# Substitutions at an antibody interface with MdcG

A lysine on a helix of MdcG, the phosphoribosyl-dephospho-CoA transferase of *Bradyrhizobium diazoefficiens*, met the starting antibody Fv through charge pairing, aromatic packing and hydrogen bonding at once. Arginines and a proline lay in the same site. All structures and outcomes were computed rather than measured, with effects judged by comparing modelled interfaces.

Target sequence: MTSPCKHGDRPPGRHDLVFVSPAGWRAMLDARDDLAADSLLARWPKMRWPTIRRRALPHEATGVALGLPLPPSAGKKRVALLVEIDHVASVARPPSLQQARAYAPRNWWPTLDRLDGLALRHSVDARVYGSLAWQSLTGLDYVTGRSDLDVLFEFRSETDIDRFVADVAAIETSAPMRLDGELMSADGAAVNWREVHGGASELLVKSIERVVLLDRHQFISGATGS

Starting Fv: VH: QITLKESGPTLVKPTQTLTLTCTFSGFSLSTSLMGVSWIRQPPGKALEWLASIAWDDYKYYNPSLKSRLTVTKDTSKNQVVLTMTNMDPVDTATYYCAREHYMDFDYWGQGTLVTVSS VL: DIQMTQSPSSLSTSVGDRVTITCRASQDIGSWLAWYQQKPGKAPKLLIWDASSLQSGVASRFSGSGSGTDFTFTISSLQPEDVATYFCQQYDSTPWTFGQGTKLEIK

Here is the predicted structure of the unmutated complex.
Amino acid sequence: MTSPCKHGDRPPGRHDLVFVSPAGWRAMLDARDDLAADSLLARWPKMRWPTIRRRALPHEATGVALGLPLPPSAGKKRVALLVEIDHVASVARPPSLQQARAYAPRNWWPTLDRLDGLALRHSVDARVYGSLAWQSLTGLDYVTGRSDLDVLFEFRSETDIDRFVADVAAIETSAPMRLDGELMSADGAAVNWREVHGGASELLVKSIERVVLLDRHQFISGATGS
Amino acid sequence: QITLKESGPTLVKPTQTLTLTCTFSGFSLSTSLMGVSWIRQPPGKALEWLASIAWDDYKYYNPSLKSRLTVTKDTSKNQVVLTMTNMDPVDTATYYCAREHYMDFDYWGQGTLVTVSS
Amino acid sequence: DIQMTQSPSSLSTSVGDRVTITCRASQDIGSWLAWYQQKPGKAPKLLIWDASSLQSGVASRFSGSGSGTDFTFTISSLQPEDVATYFCQQYDSTPWTFGQGTKLEIK
Repeated sequence: MTSPCKHGDRPPGRHDLVFVSPAGWRAMLDARDDLAADSLLARWPKMRWPTIRRRALPHEATGVALGLPLPPSAGKKRVALLVEIDHVASVARPPSLQQARAYAPRNWWPTLDRLDGLALRHSVDARVYGSLAWQSLTGLDYVTGRSDLDVLFEFRSETDIDRFVADVAAIETSAPMRLDGELMSADGAAVNWREVHGGASELLVKSIERVVLLDRHQFISGATGS
Repeated sequence: QITLKESGPTLVKPTQTLTLTCTFSGFSLSTSLMGVSWIRQPPGKALEWLASIAWDDYKYYNPSLKSRLTVTKDTSKNQVVLTMTNMDPVDTATYYCAREHYMDFDYWGQGTLVTVSS
Repeated sequence: DIQMTQSPSSLSTSVGDRVTITCRASQDIGSWLAWYQQKPGKAPKLLIWDASSLQSGVASRFSGSGSGTDFTFTISSLQPEDVATYFCQQYDSTPWTFGQGTKLEIK
């Protein structure tokens, strides 16, 4: 499990894991009959499992918007949660590739190892989200034979992004699964790695606040400090 | 009003199996967020959590004792049963059952002293 | 297993005095901490949950504070009926573990 940080150190970004306090869980369970009536959702706090930071909807003026992705056996849905900021107990980064490896199918291991090595060579912090992340966090069966490997690549200002995505594509050619994922700048703006590799002139840039189309050169030069 | 009461033998010989029953009223284990836990307290020592069972039949066990413990419920009788195998004199303790509501042990039984001796 | 260490192990003080008991967890448990009162021959009674939230029906002179590894339990003005042993308990990760207790007496 990733190490949580205390509330107030930094605001939680997209894909961050958010641990809700006992008081926060009690308040939600008291207010939400759907949570209390579902045995897996009601058990979530007992297991001390995290939630995930999501973009707030326009009508969620106050509080922290969180999501709870359920496994395929429970209908593979995302439960929307909203908590008061005082009920955010801690925030943690998504699991690292190393932390998630033991929970992945064995035939995924060579791909995970190559990605980890690539990330080290480029000074990129590689984390997992999606089905593998939640399988590693809960031990429940999220990964199926049709699952993507979802990787969050947090790059630095000195990262050669074009070379990096070319190397990711090379790794995918022998991978047993589709590699999905995002390149995330230090300020939390993210794009799909395939859009960058494919040479798209405009990129769909996602942040905690909004989703916008930006010119490719705008995103890359802003994200790398040039 | 919420009550819990432990029942079972008070004297057990080494190697025997202990079976304790928690009978409760004022709540049901068919209700979401309810659970019952077993906790023991050796004379003059700290409380030790043993096992829990939830309304959805999910079970938790203290890892150090897991091979010796079984917890089950009978929702129609408002009972939870703890079975502990291979008793030893070091297992002499007062055994409590407690309601777990949400995540807290908010109501406890009076406890039953179990002495393990030849 | 997470060890819970209480201090002091016993305390003798006067009616009306402020009482402070501390509890240290061997690792960060956030706010997943409860305080119990246990009188001789009786079951524990939950006083505080979530480190600082007062249980319904518990007198307001009882309070708790802290997060992470260091926690404090306070009785603002000791009453005769408060003679008991007090325990902290973490419920962050299994096995749930308890402090060894602090025996509180009146001079």

Antibody residues are marked HC (heavy chain) or LC (light chain) and numbered sequentially along each chain; unmarked residues belong to the target. Each mutant was compared with its parent, the best design at that point.

## 1. LC p.Gly30Ala

LC Gly30, in CDR-L1, had no stable contact with the target. Its replacement by alanine was predicted to impair binding. The mutant could not be placed reliably, and the contacts offered no explanation.

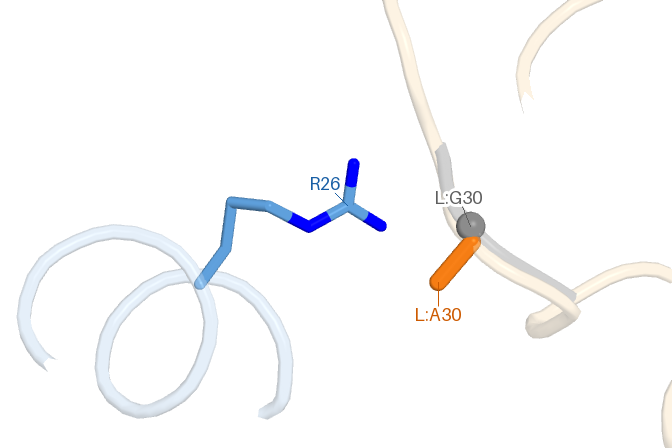
LC p.Gly30Ala is overlaid near Arg26, with the old residue gray, the new orange and the target blue. Each close-up shows one of several predicted models, with close polar atoms joined by dashes; the discussion ignores those that don't recur across predictions.

## 2. LC p.Gly30Thr

Threonine put a branched, hydroxyl-bearing side chain in place of the same unengaged glycine. The calculation disfavored it. With no dependable model of the complex, the cause remained unclear.

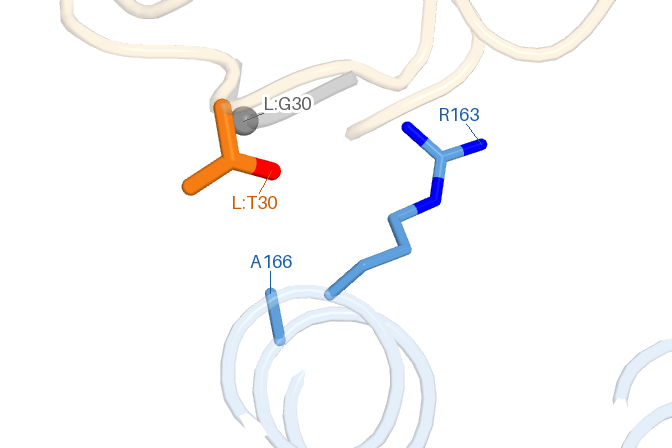
LC p.Gly30Thr is shown with Arg163 and Ala166, the parent superimposed on the mutant.

## 3. HC p.Tyr60Gln

Glutamine replaced a CDR-H2 tyrosine that grazed Arg43, Lys46 and Met47. Predicted binding was essentially unchanged, and the parent was kept. The ring may have contributed little here, although the mutant's placement was uncertain.

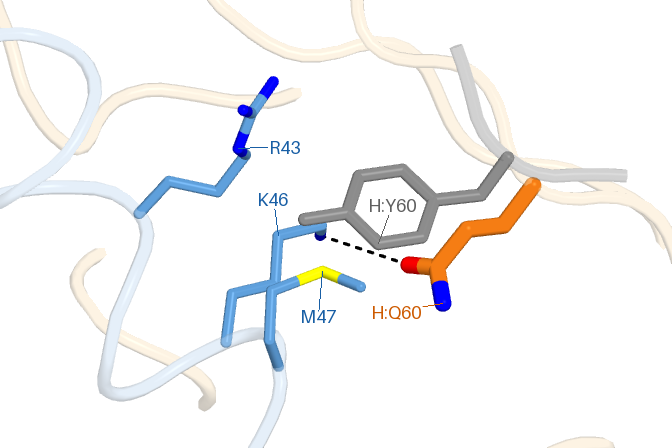
HC p.Tyr60Gln is shown with Arg43, Lys46 and Met47.

## 4. LC p.Gly30Ser

LC Gly30, still without a steady partner, was changed to serine. This substitution was favored by the calculation and carried forward. The serine lightly brushed Ala89 and Ser90. A small polar group may suit this edge of the site, since alanine lacks the hydroxyl and threonine adds a branch.

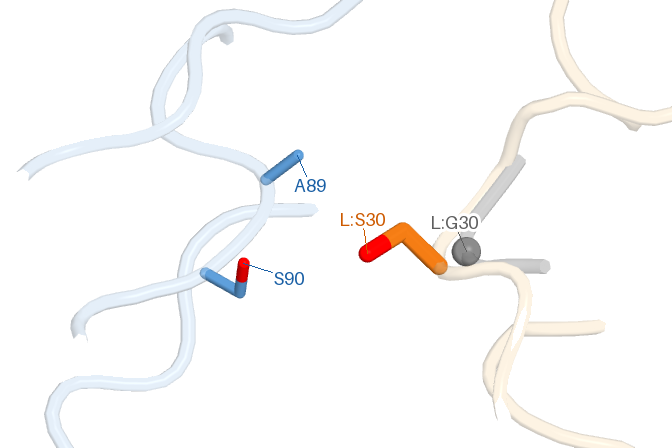
LC p.Gly30Ser appears beside Ala89 and Ser90.

## 5. LC p.Asp28Gln

Glutamine removed the charge of a CDR-L1 aspartate that had no persistent target contact. It was predicted to impair binding severely. No reliable complex emerged, and direct contacts did not account for the loss; an effect on loop shape or longer-range attraction was possible.

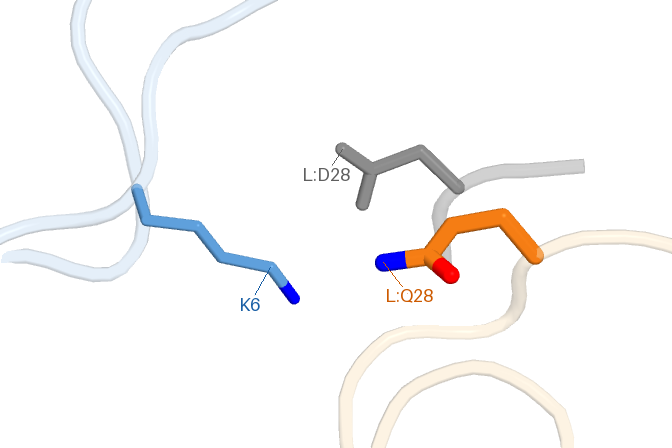
LC p.Asp28Gln is drawn with Lys6.

## 6. HC p.Tyr102Met

HC Tyr102, in CDR-H3, lay against Arg26 and Leu29, hydrogen-bonded to Asp30 and made a backbone hydrogen bond with Lys46. Methionine in its place was strongly disfavored by the calculation. The new contacts were uncertain, but a flexible thioether probably could not replace both the broad ring and its hydroxyl.

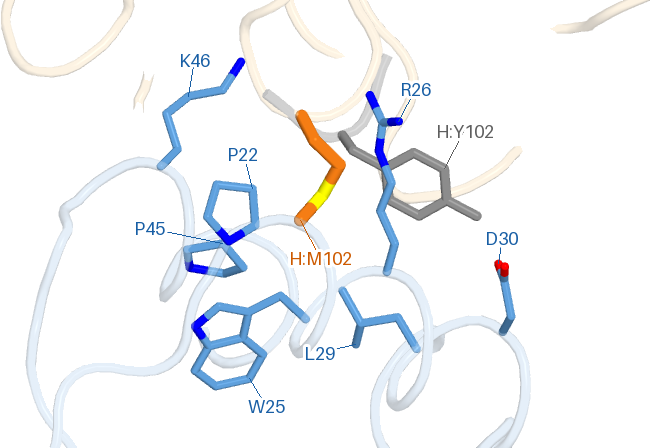
HC p.Tyr102Met is shown among residues including Arg26, Leu29, Asp30 and Lys46.

## 7. LC p.Ser31Asn

Asparagine replaced a CDR-L1 serine in marginal contact with Ser21, Pro22 and Ala89. A large impairment of binding was predicted. The mutant lacked a trustworthy orientation, so crowding by the larger amide remained a conjecture.

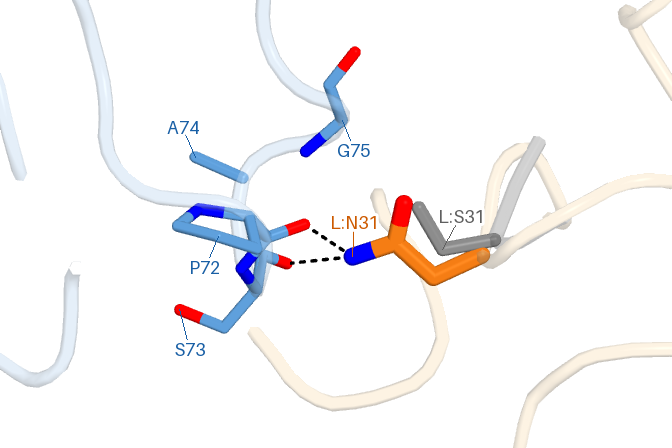
LC p.Ser31Asn is shown with Pro72, Ser73, Ala74 and Gly75, the parent superimposed on the mutant.

## 8. HC p.Ala54Pro and LC p.Asp50Tyr

HC Ala54, in CDR-H2, only just reached Arg43, while LC Asp50, in CDR-L2, rested on Pro22 and hydrogen-bonded to the Ala23 backbone. The calculation heavily disfavored the proline and tyrosine pair and gave no credible arrangement. Proline may have strained its loop, or tyrosine may have been too bulky for the aspartate's place; the effects could not be separated.

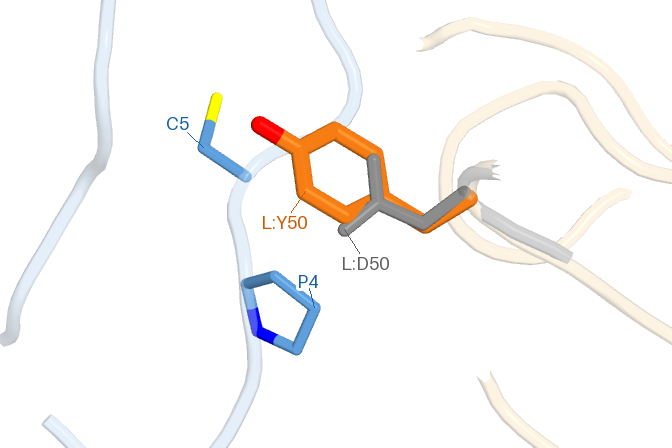
LC p.Asp50Tyr is shown with Pro4 and Cys5, the parent superimposed on the mutant.

## 9. HC p.Ser32Gly

Glycine replaced the CDR-H1 serine that hydrogen-bonded to the Ala36 backbone. This was predicted to impair binding greatly. Although the resulting geometry was unresolved, loss of the hydroxyl and a looser loop were plausible causes.

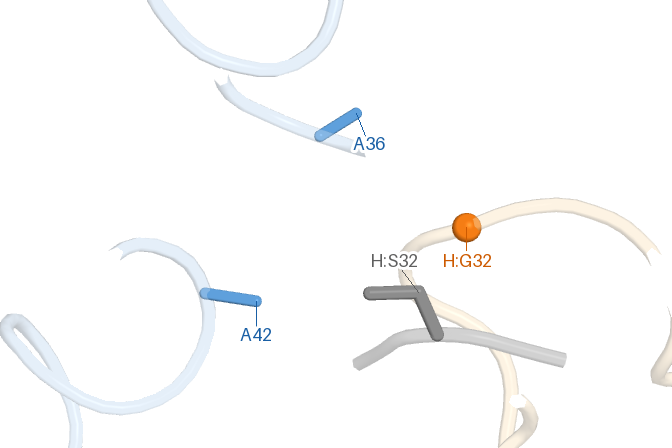
HC p.Ser32Gly appears with Ala36 and Ala42.

## 10. HC p.Ala54Asp and HC p.Met103Trp

Aspartate replaced the alanine skimming Arg43, and tryptophan replaced a CDR-H3 methionine that contacted Pro22, Pro45, Lys46 and Arg48. Together they were predicted to improve binding greatly, and the mutant became the parent.

HC Asp54 formed salt bridges with Arg43 and Lys46, while HC Trp103 settled against Pro22, Trp25, Arg26 and Pro45. Nearby, HC Leu33 gained contact with Lys46, and LC Ser31 closed on Pro22. LC Asp50 exchanged its Ala23 hydrogen bond for a salt bridge with Arg26, and LC Trp49 lost contact with Pro22 and Ala23. Charge complementarity and broader aromatic packing may both have helped, but neither substitution was tested alone.

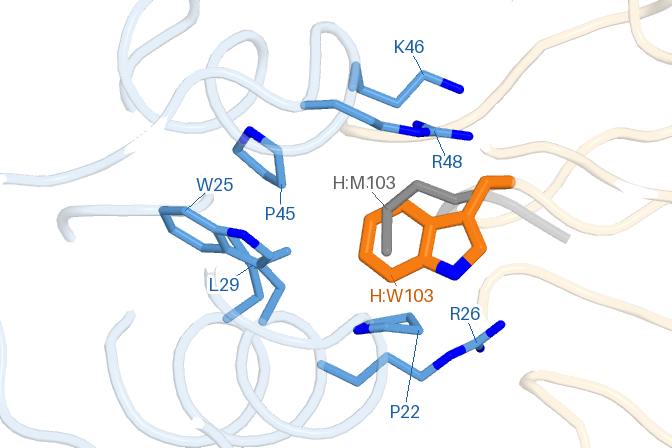
HC p.Met103Trp is shown among residues including Pro22, Trp25, Arg26 and Pro45.

## 11. LC p.Trp49Tyr

Tyrosine replaced a framework tryptophan that now leaned only on Arg26. The calculation favored the change, which was retained. LC Tyr49 kept the same partner, so the contacts did not explain the gain; perhaps the smaller ring fitted more easily beside the arginine.

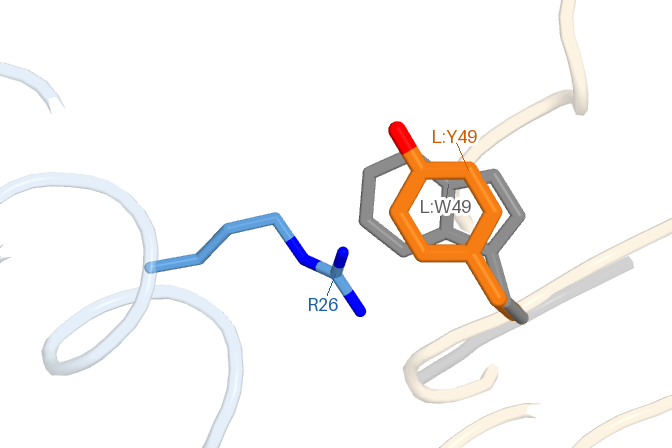
LC p.Trp49Tyr is drawn beside Arg26.

## 12. HC p.His101Tyr

HC His101, in CDR-H3, made glancing contact with Arg26. Substitution by tyrosine was about neutral in the calculation and was not adopted. The new ring found no steady partner, suggesting that this side chain was peripheral.

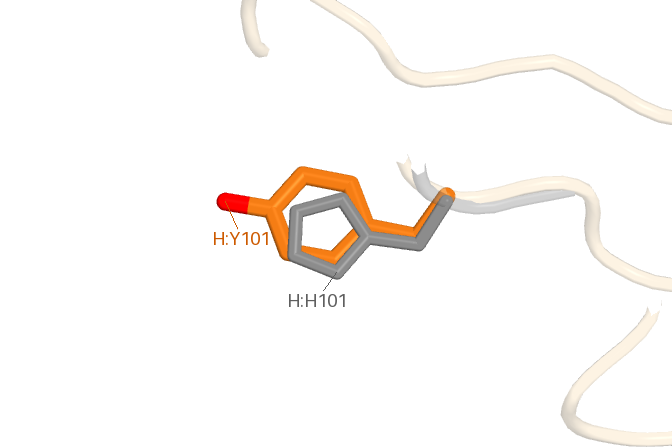
HC p.His101Tyr is shown with no target residue close enough to draw.

## 13. HC p.Trp103Gln and LC p.Asp50Val

In the parent, HC Trp103 spanned Pro22, Trp25, Arg26, Leu29 and Pro45, and LC Asp50 touched Pro22 while pairing with Arg26. Introducing glutamine and valine was predicted to impair binding sharply.

HC Gln103 instead contacted Lys46 and hydrogen-bonded to Arg48, while LC Val50 kept Pro22 without the salt bridge. HC Leu33 lost Leu29 and Lys46, HC Trp55 traded Lys46 for Ser39, and HC Tyr60 gained Lys46. Lost aromatic packing, lost charge pairing or both probably outweighed the new contacts.

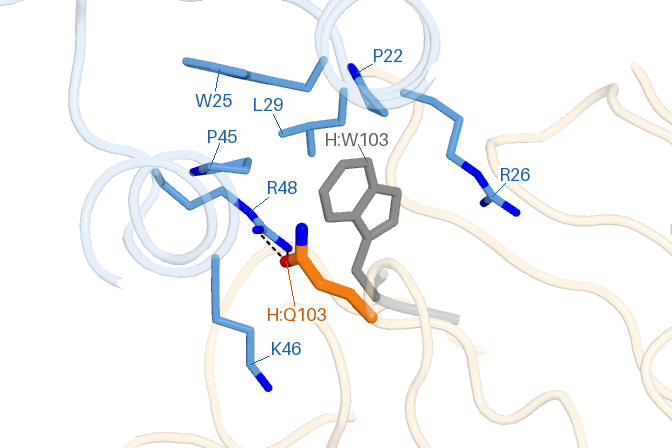
HC p.Trp103Gln is shown among residues including Pro22, Trp25, Lys46 and Arg48.

## 14. LC p.Trp32Tyr

Tyrosine replaced the CDR-L1 tryptophan lying against Pro22, Trp25 and Arg48. The mutant was disfavored by the calculation, and the parent stood. LC Tyr32 no longer reached Trp25, HC Tyr102 lost Leu29, and HC Trp103 lost Arg26 and Leu29, although LC Asp92 gained a backbone hydrogen bond with Arg48. The larger indole may therefore have supported CDR-H3 packing as well as its own.

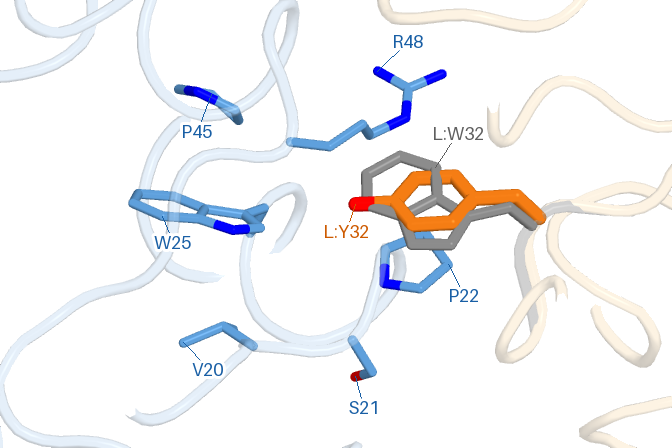
LC p.Trp32Tyr is shown among residues including Pro22, Trp25 and Arg48.

## The resulting interface

Mutant 11 ranked best overall and was predicted to bind far better than the starting Fv. It carried HC p.Ala54Asp, HC p.Met103Trp, LC p.Gly30Ser and LC p.Trp49Tyr.

Final Fv: VH: QITLKESGPTLVKPTQTLTLTCTFSGFSLSTSLMGVSWIRQPPGKALEWLASIDWDDYKYYNPSLKSRLTVTKDTSKNQVVLTMTNMDPVDTATYYCAREHYWDFDYWGQGTLVTVSS VL: DIQMTQSPSSLSTSVGDRVTITCRASQDISSWLAWYQQKPGKAPKLLIYDASSLQSGVASRFSGSGSGTDFTFTISSLQPEDVATYFCQQYDSTPWTFGQGTKLEIK

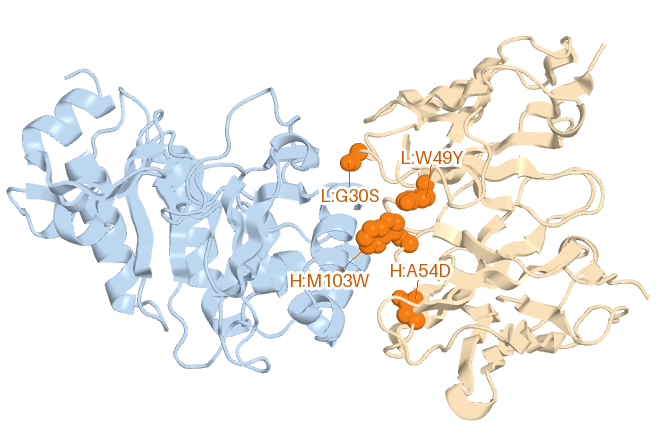
The final complex is shown with the target pale blue, the Fv pale orange and the substituted side chains as orange spheres.

The predictions favored a binder that met the target's basic residues with carboxylates and its nonpolar surface with large rings. HC Asp54, HC Asp56 and HC Glu100 served the Arg43 and Lys46 patch, while HC Asp104 and LC Asp50 paired with Arg26. HC Trp103 and LC Trp32 covered Pro22 and Trp25, HC Tyr102 combined packing with a hydrogen bond to Asp30, and HC Trp55 and HC Tyr58 lay against Arg43. Tyrosine was preferred to tryptophan at LC 49, and small, polar serine to the alternatives tried at HC 32, LC 30 and LC 31.

The calculations argued against removing the ring at HC 102, shrinking it at LC 32 or exchanging LC Asp28 for glutamine. They also disfavored replacing LC Asp50 or HC Trp103 and placing proline at HC 54, although that evidence came only from paired substitutions.